# Fitting a minibinder to a Tox-REase-7 domain

One isoleucine on the Tox-REase-7 domain-containing protein from Pseudomonadota offers a binder two kinds of grip: a strand backbone open to hydrogen bonding, and a greasy side chain with aromatic neighbors. Here an 84-residue minibinder is modelled against that site and the loops nearby. All structures and binding outcomes below come from computation, not measurement.

Target sequence: MPQITINRQNGTLFEQQVVEAFDHVGGVKNTTPVTVQLSSGIEVTTIPDLWGKNVGGMLEVKNVQNLSMSNQLRAQIQHATETGQPLNLVVSPRTNNVSGNLLEGVRSTGGNVYRYDPKTGVISEF

Starting binder: MKKFTKEGKKLGAKFRESQHKFYKKEMKKLKKKLGRDVTTKELAEIHLKFLKSVKKLVKELAKKAPPDSGFTPGDYLSNVKDLN

Here is the predicted structure of the unmutated complex.
Amino acid sequence: MPQITINRQNGTLFEQQVVEAFDHVGGVKNTTPVTVQLSSGIEVTTIPDLWGKNVGGMLEVKNVQNLSMSNQLRAQIQHATETGQPLNLVVSPRTNNVSGNLLEGVRSTGGNVYRYDPKTGVISEF
Amino acid sequence: MKKFTKEGKKLGAKFRESQHKFYKKEMKKLKKKLGRDVTTKELAEIHLKFLKSVKKLVKELAKKAPPDSGFTPGDYLSNVKDLN
């Protein structure tokens, strides 16, 4: 199987593992888009991956080695701040770096950036 | 989508600050006690413990939440009912 196909399948698998890990606490796959206008004037539509009543808000799942701020994430952070819904970010064991402005932005919503290890079932603060 | 009022935003900021501080403290304490990172179930238990500690603020915030938000007052109130 090509490495590119394996990497795409691993990204999808990680999201499914996070959904399963939060299922017993009310995590539900989200398909409802949100649209915000950023301070720059750009209008962004995004679909946060999960929401969970027992974990206090929305969850976004990323399985990447390096994660930095993007307009998608800016929109989710702004939506969280405006609605009072905390945003949480869940990354995988392969994630080596999360940029400081992204960490600060997520934490300012009341959420946090977590690393989830599907091999052990544990979650930690990034 | 409707948004929080100014008073609702102030309550939301207080809630968010309290949640972040509580989670950080409780996760660190539990990790030290266990000698391992917490599970998602243990994280959810920390969240429920937090909600019990700020029960009045959660109820006020749920009343101020916009009706068309992506995270409805029903989700907050479900957690509050379980705390009663």

The isoleucine is target I123, which pairs backbones with binder V38. The binder's helix 2 rests on target A21, F22, V25, Y114 and Y116, while helix 1 meets target R107, T109 and G110. Each candidate is made from, and compared with, the best design so far, called the reference.

## The strand edge and helix 1

The first candidate carries D37->L, and its predicted binding is much weaker. Binder D37 sits in the loop before helix 2, against target V122 and S124. With leucine, the binder has no reliable pose. A short, polar side chain may suit this strand edge, or help shape the loop.

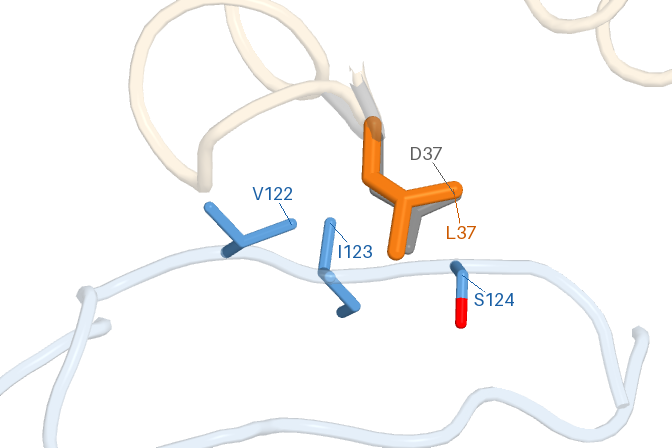
D37->L, with the old side chain in gray, the new one in orange, and target V122, I123 and S124 in blue. In every panel, a dashed line is a polar contact in that particular model; the description keeps to bonds found in a majority of the models.

R16->H + G70->L leaves predicted binding about the same, so the reference stays. On helix 1, arginine lies against target T109 and G110, whereas histidine keeps G110 and trades T109 for P86. The loop leucine only grazes target G84 and Q85, adding little surface.

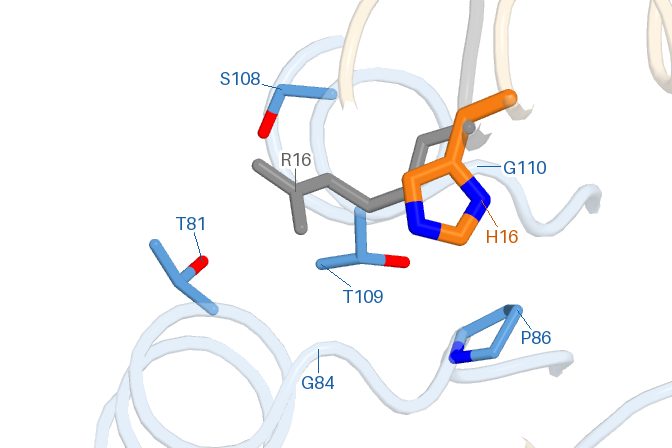
R16->H near target P86, T109 and G110.

D37->S + D68->N gives a poorer predicted binder, with no dependable placement. Binder D68 is a loop residue without a steady target partner, so suspicion falls on D37, beside target V122 and S124. Polarity alone may not replace its carboxylate, though the pair cannot prove that.

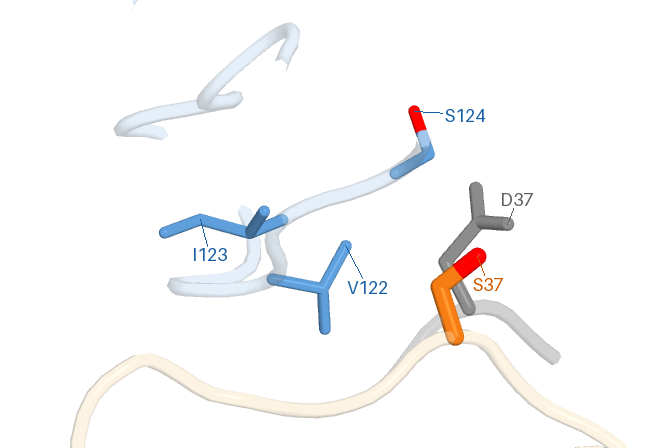
D37->S beside target V122, I123 and S124.

With R16->F, predicted binding is weaker. The reference's contact with target T109 and G110 gives way to an uncertain pose. Histidine is tolerated here, so perhaps the larger, rigid and wholly nonpolar ring fits badly against the target's backbone.

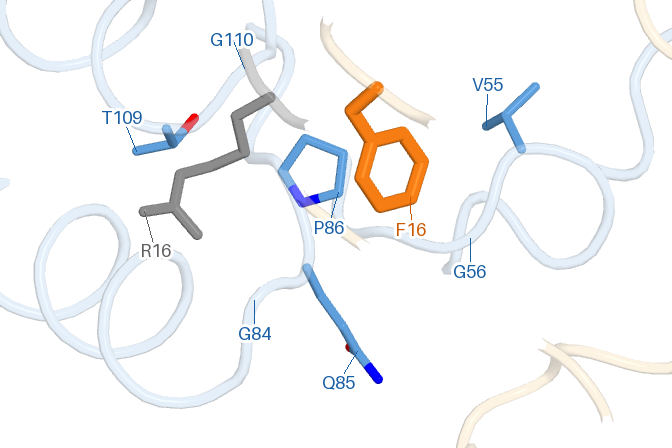
R16->F among target G84, P86, T109 and G110.

## The aromatic patch and the target's loops

Predicted binding is weaker for T40->Y. Near the start of helix 2, threonine hydrogen-bonds to the backbone of target A21 and nestles against F22, Y116 and I123. Tyrosine is probably too large for that space, and no convincing complex emerges.

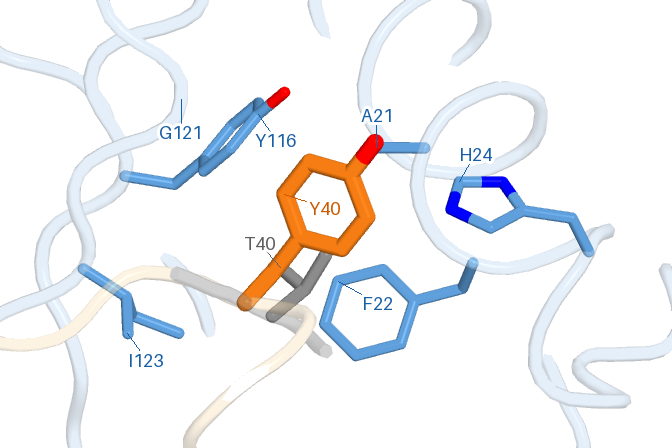
T40->Y with target A21, F22, Y116 and I123.

H20->T + F71->N makes a far poorer predicted binder. In the reference, H20 on helix 1 leans on target R107, and loop residue F71 on target Q85. Two rings become small polar groups, plausibly costing packing, but the pose is unresolved and the blame cannot be divided.

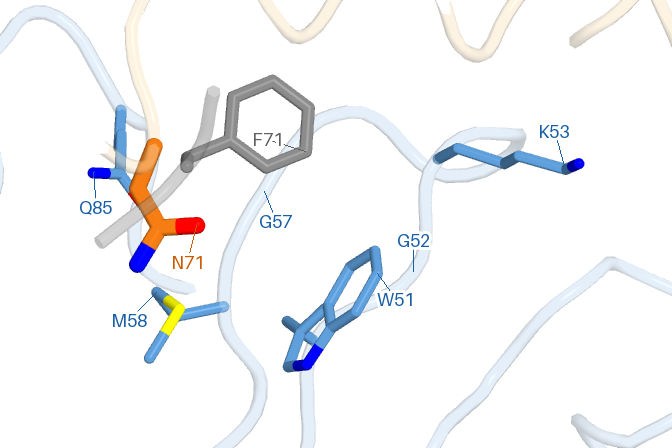
F71->N laid onto the reference pose, near target W51, K53 and Q85.

The candidate Q19->S + Y76->L has weaker predicted binding. Binder Q19, on helix 1, only brushes target V55, G56, P86 and G110, and loop residue Y76 skims Q85 and P86. Such light contacts do not explain why the candidate lacks a settled pose.

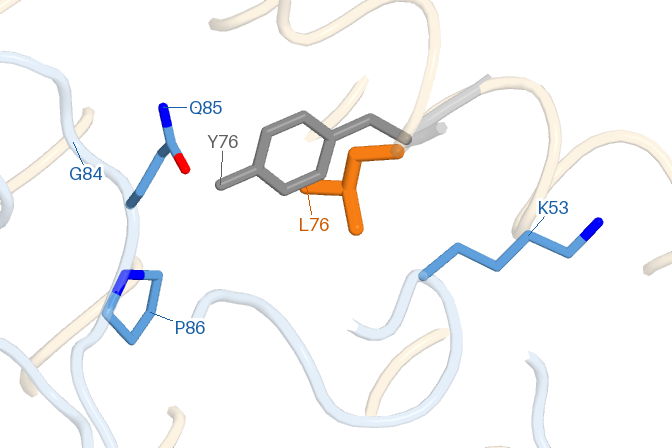
Y76->L overlaid on the reference pose, beside target K53, Q85 and P86.

R16->M makes no appreciable difference to predicted binding and is not kept. Methionine retains target T109 and G110 and reaches T81 and G84. Elsewhere, binder Q19 gains a hydrogen bond to the backbone of target G56, while binder F4 loses target G84. Position 16 apparently can do without a positive charge.

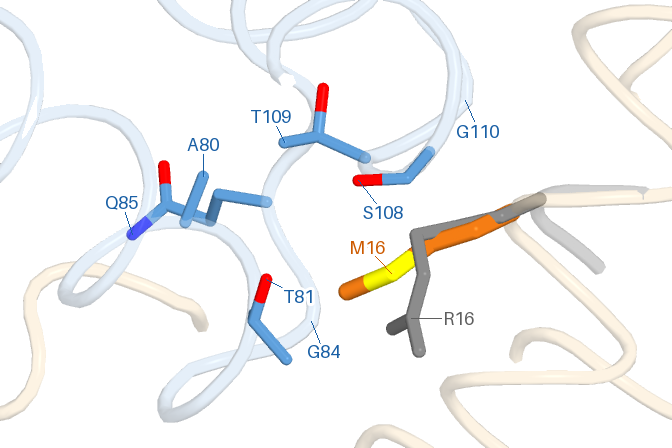
R16->M among target T81, G84, T109 and G110.

## Helix 2 and the binder's outer loops

L43->E + N79->D weakens predicted binding sharply. L43 on helix 2 covers target Y114 and I123, while loop residue N79 touches target K53 and N54 and hydrogen-bonds to the K53 backbone. The candidate cannot be placed reliably. Burying a charge and losing an amide hydrogen-bond donor are both plausible costs.

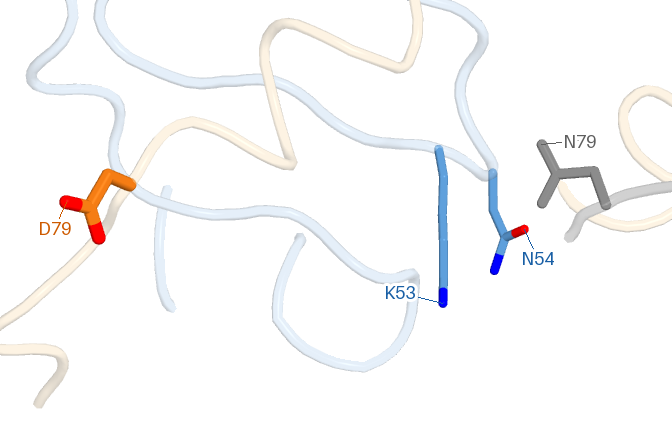
N79->D laid onto the reference pose, next to target K53 and N54.

A44->R is a poorer predicted binder. Alanine's methyl group on helix 2 sits against target V25. A long, charged arginine probably suits this close, nonpolar contact badly, although there is no trustworthy pose to show it.

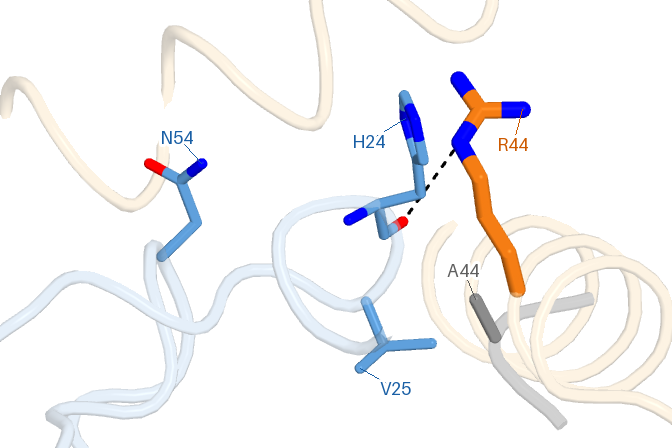
A44->R near target H24, V25 and N54.

For F4->Q + Q19->S, predicted binding is weaker and the docking uncertain. Binder F4, in the opening loop, normally lays its ring across target E82, T83 and G84. Losing that surface may matter, but Q19->S has now appeared in two weaker candidates and could contribute too.

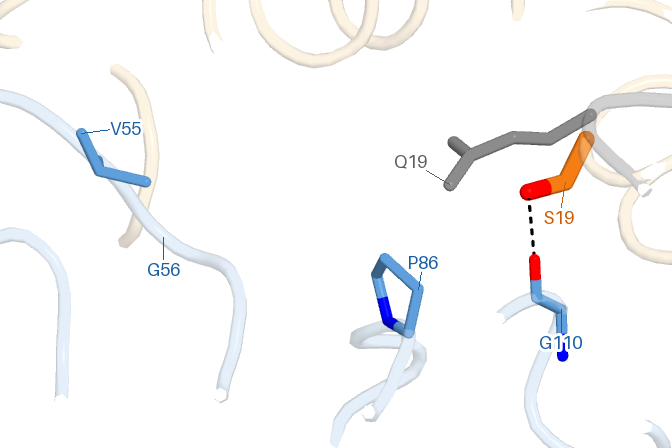
Q19->S with target V55, G56, P86 and G110.

K41->M + F71->A yields a poorer predicted binder, without a clear pose. K41 on helix 2 makes only glancing contact with target H24, whereas binder F71 rests on target Q85. Removing the ring seems the likelier cause, but neither mutation is tested alone.

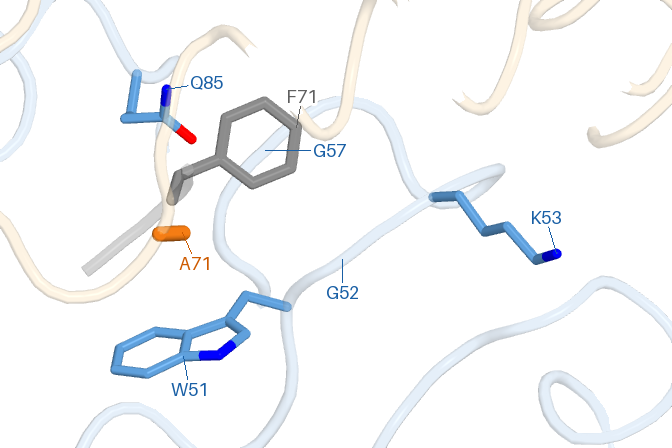
F71->A near target W51, K53 and Q85.

T39->S + T40->V yields a better predicted binder, which becomes the reference. Loop residue 39 still just grazes target G121, V122 and I123. Valine keeps target A21, F22 and Y116 but gives up the A21 hydrogen bond and the I123 contact, and binder F4 and F71 also lose packing. Valine is threonine's size with a methyl in place of the hydroxyl, so it may suit an aromatic patch too tight for tyrosine. The serine could share the credit.

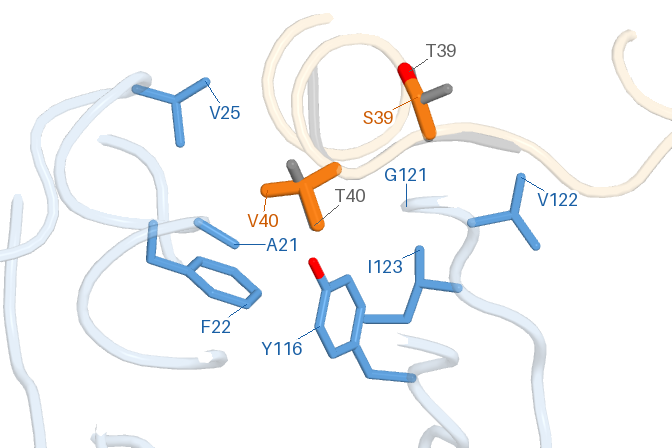
T39->S + T40->V beside target A21, F22, Y116, V122 and I123.

## Along helix 1

With R16->Q + M27->Q, predicted binding is weaker. In this reference, R16 hydrogen-bonds to the backbone of target S108, and M27 lies against target Y114. Q16 instead bonds to the backbones of target A80, Q85 and T109, and Q27 to Y114. The binder shifts, pulling its D37 off target V122 and its H47 off N54. The new hydrogen bonds may not repay the cost of taking polar groups out of water.

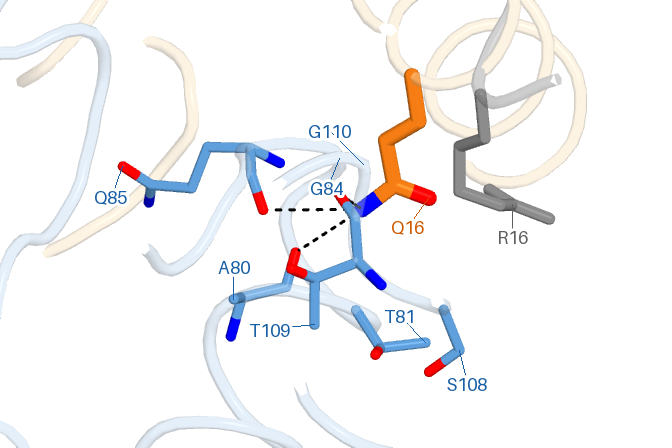
R16->Q among target A80, Q85, S108 and T109.

With G12->L, predicted binding is stronger, and the mutation is carried forward. Glycine makes no lasting target contact, but leucine reaches target G84. Binder F4 also regains target T83 and G84, and R16 adds a hydrogen bond to the backbone of target T109. Leucine likely fills a gap over the target's glycine, and may steady helix 1 as well.

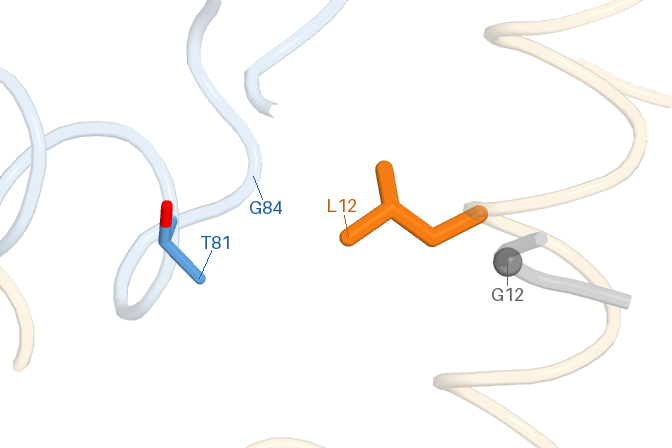
G12->L next to target T81 and G84.

## The loops on either side of helix 2

V38->A + D75->G strengthens predicted binding, and both mutations join the reference. Alanine preserves the backbone hydrogen bond with target I123. Binder D75 only skims target W51 and K53, and glycine skims W51 alone. Binder L48 and L51 now meet target K53, and Q19 bonds to the backbone of target G110. Lost are the R16 bond to target S108, a K24 salt bridge to target E125, and M27's contact with target Y114. Smaller loop residues may let the helices reseat, though either mutation could be responsible.

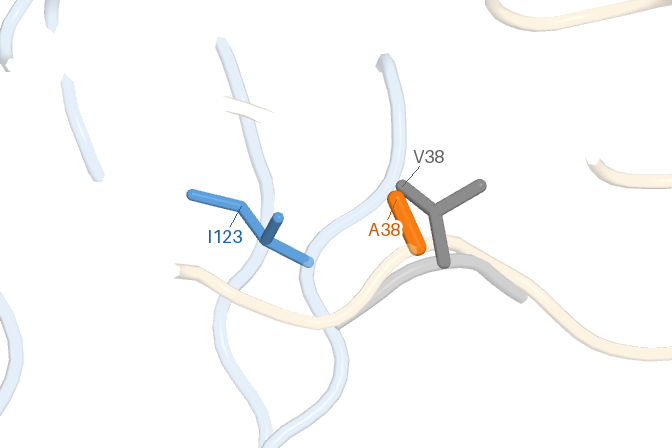
V38->A beside target I123.

L12->K + F71->P is a much poorer predicted binder, with no credible pose. Both original residues press on target G84 in the reference. Lysine brings a charge to that contact, while proline removes an aromatic ring and constrains the loop, so either or both could do the damage.

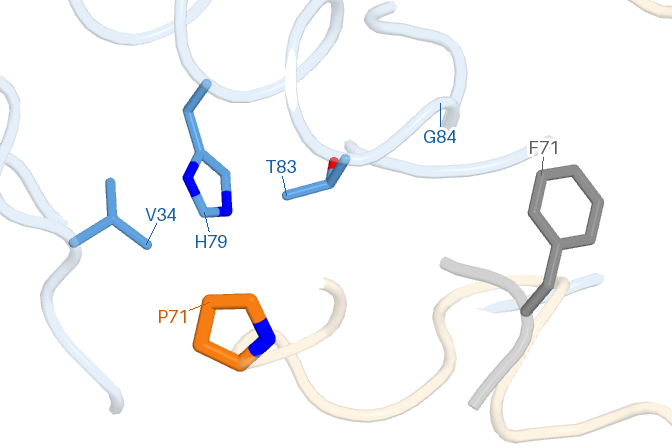
F71->P laid onto the reference pose, near target H79, T83 and G84.

## What this target wants

The best design combines G12->L + V38->A + T39->S + T40->V + D75->G. It is a far better predicted binder than the start, and its interface is modelled with confidence.

Final binder: MKKFTKEGKKLLAKFRESQHKFYKKEMKKLKKKLGRDASVKELAEIHLKFLKSVKKLVKELAKKAPPDSGFTPGGYLSNVKDLN

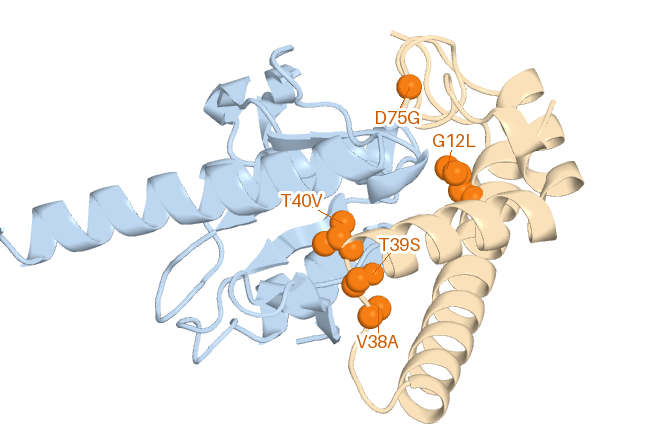
The final complex, with the target in pale blue, the binder in pale orange, and side chains that differ from the start as orange spheres.

The predictions favor a compact, nonpolar face on helix 2: V40 against target A21, F22 and Y116, L43 against Y114 and I123, and A44 against V25. At the strand edge they favor aspartate at binder position 37 and a backbone pairing from position 38 to target I123, for which alanine suffices.

On helix 1, they favor leucine at 12, over target G84, while position 16 accepts arginine, methionine or histidine. The binder's rings at F4, H20, F71 and Y76 look worth keeping, though that evidence comes only from paired mutations. In the final model, Y76 pairs backbones with target K53 and lies across G56, G57, Q85 and P86.

The predictions argue against leucine at 37, phenylalanine at 16, tyrosine at 40 and arginine at 44, and less certainly against charge at 12 or 43. Overall, they favor well-sized nonpolar side chains over simply adding hydrogen bonds.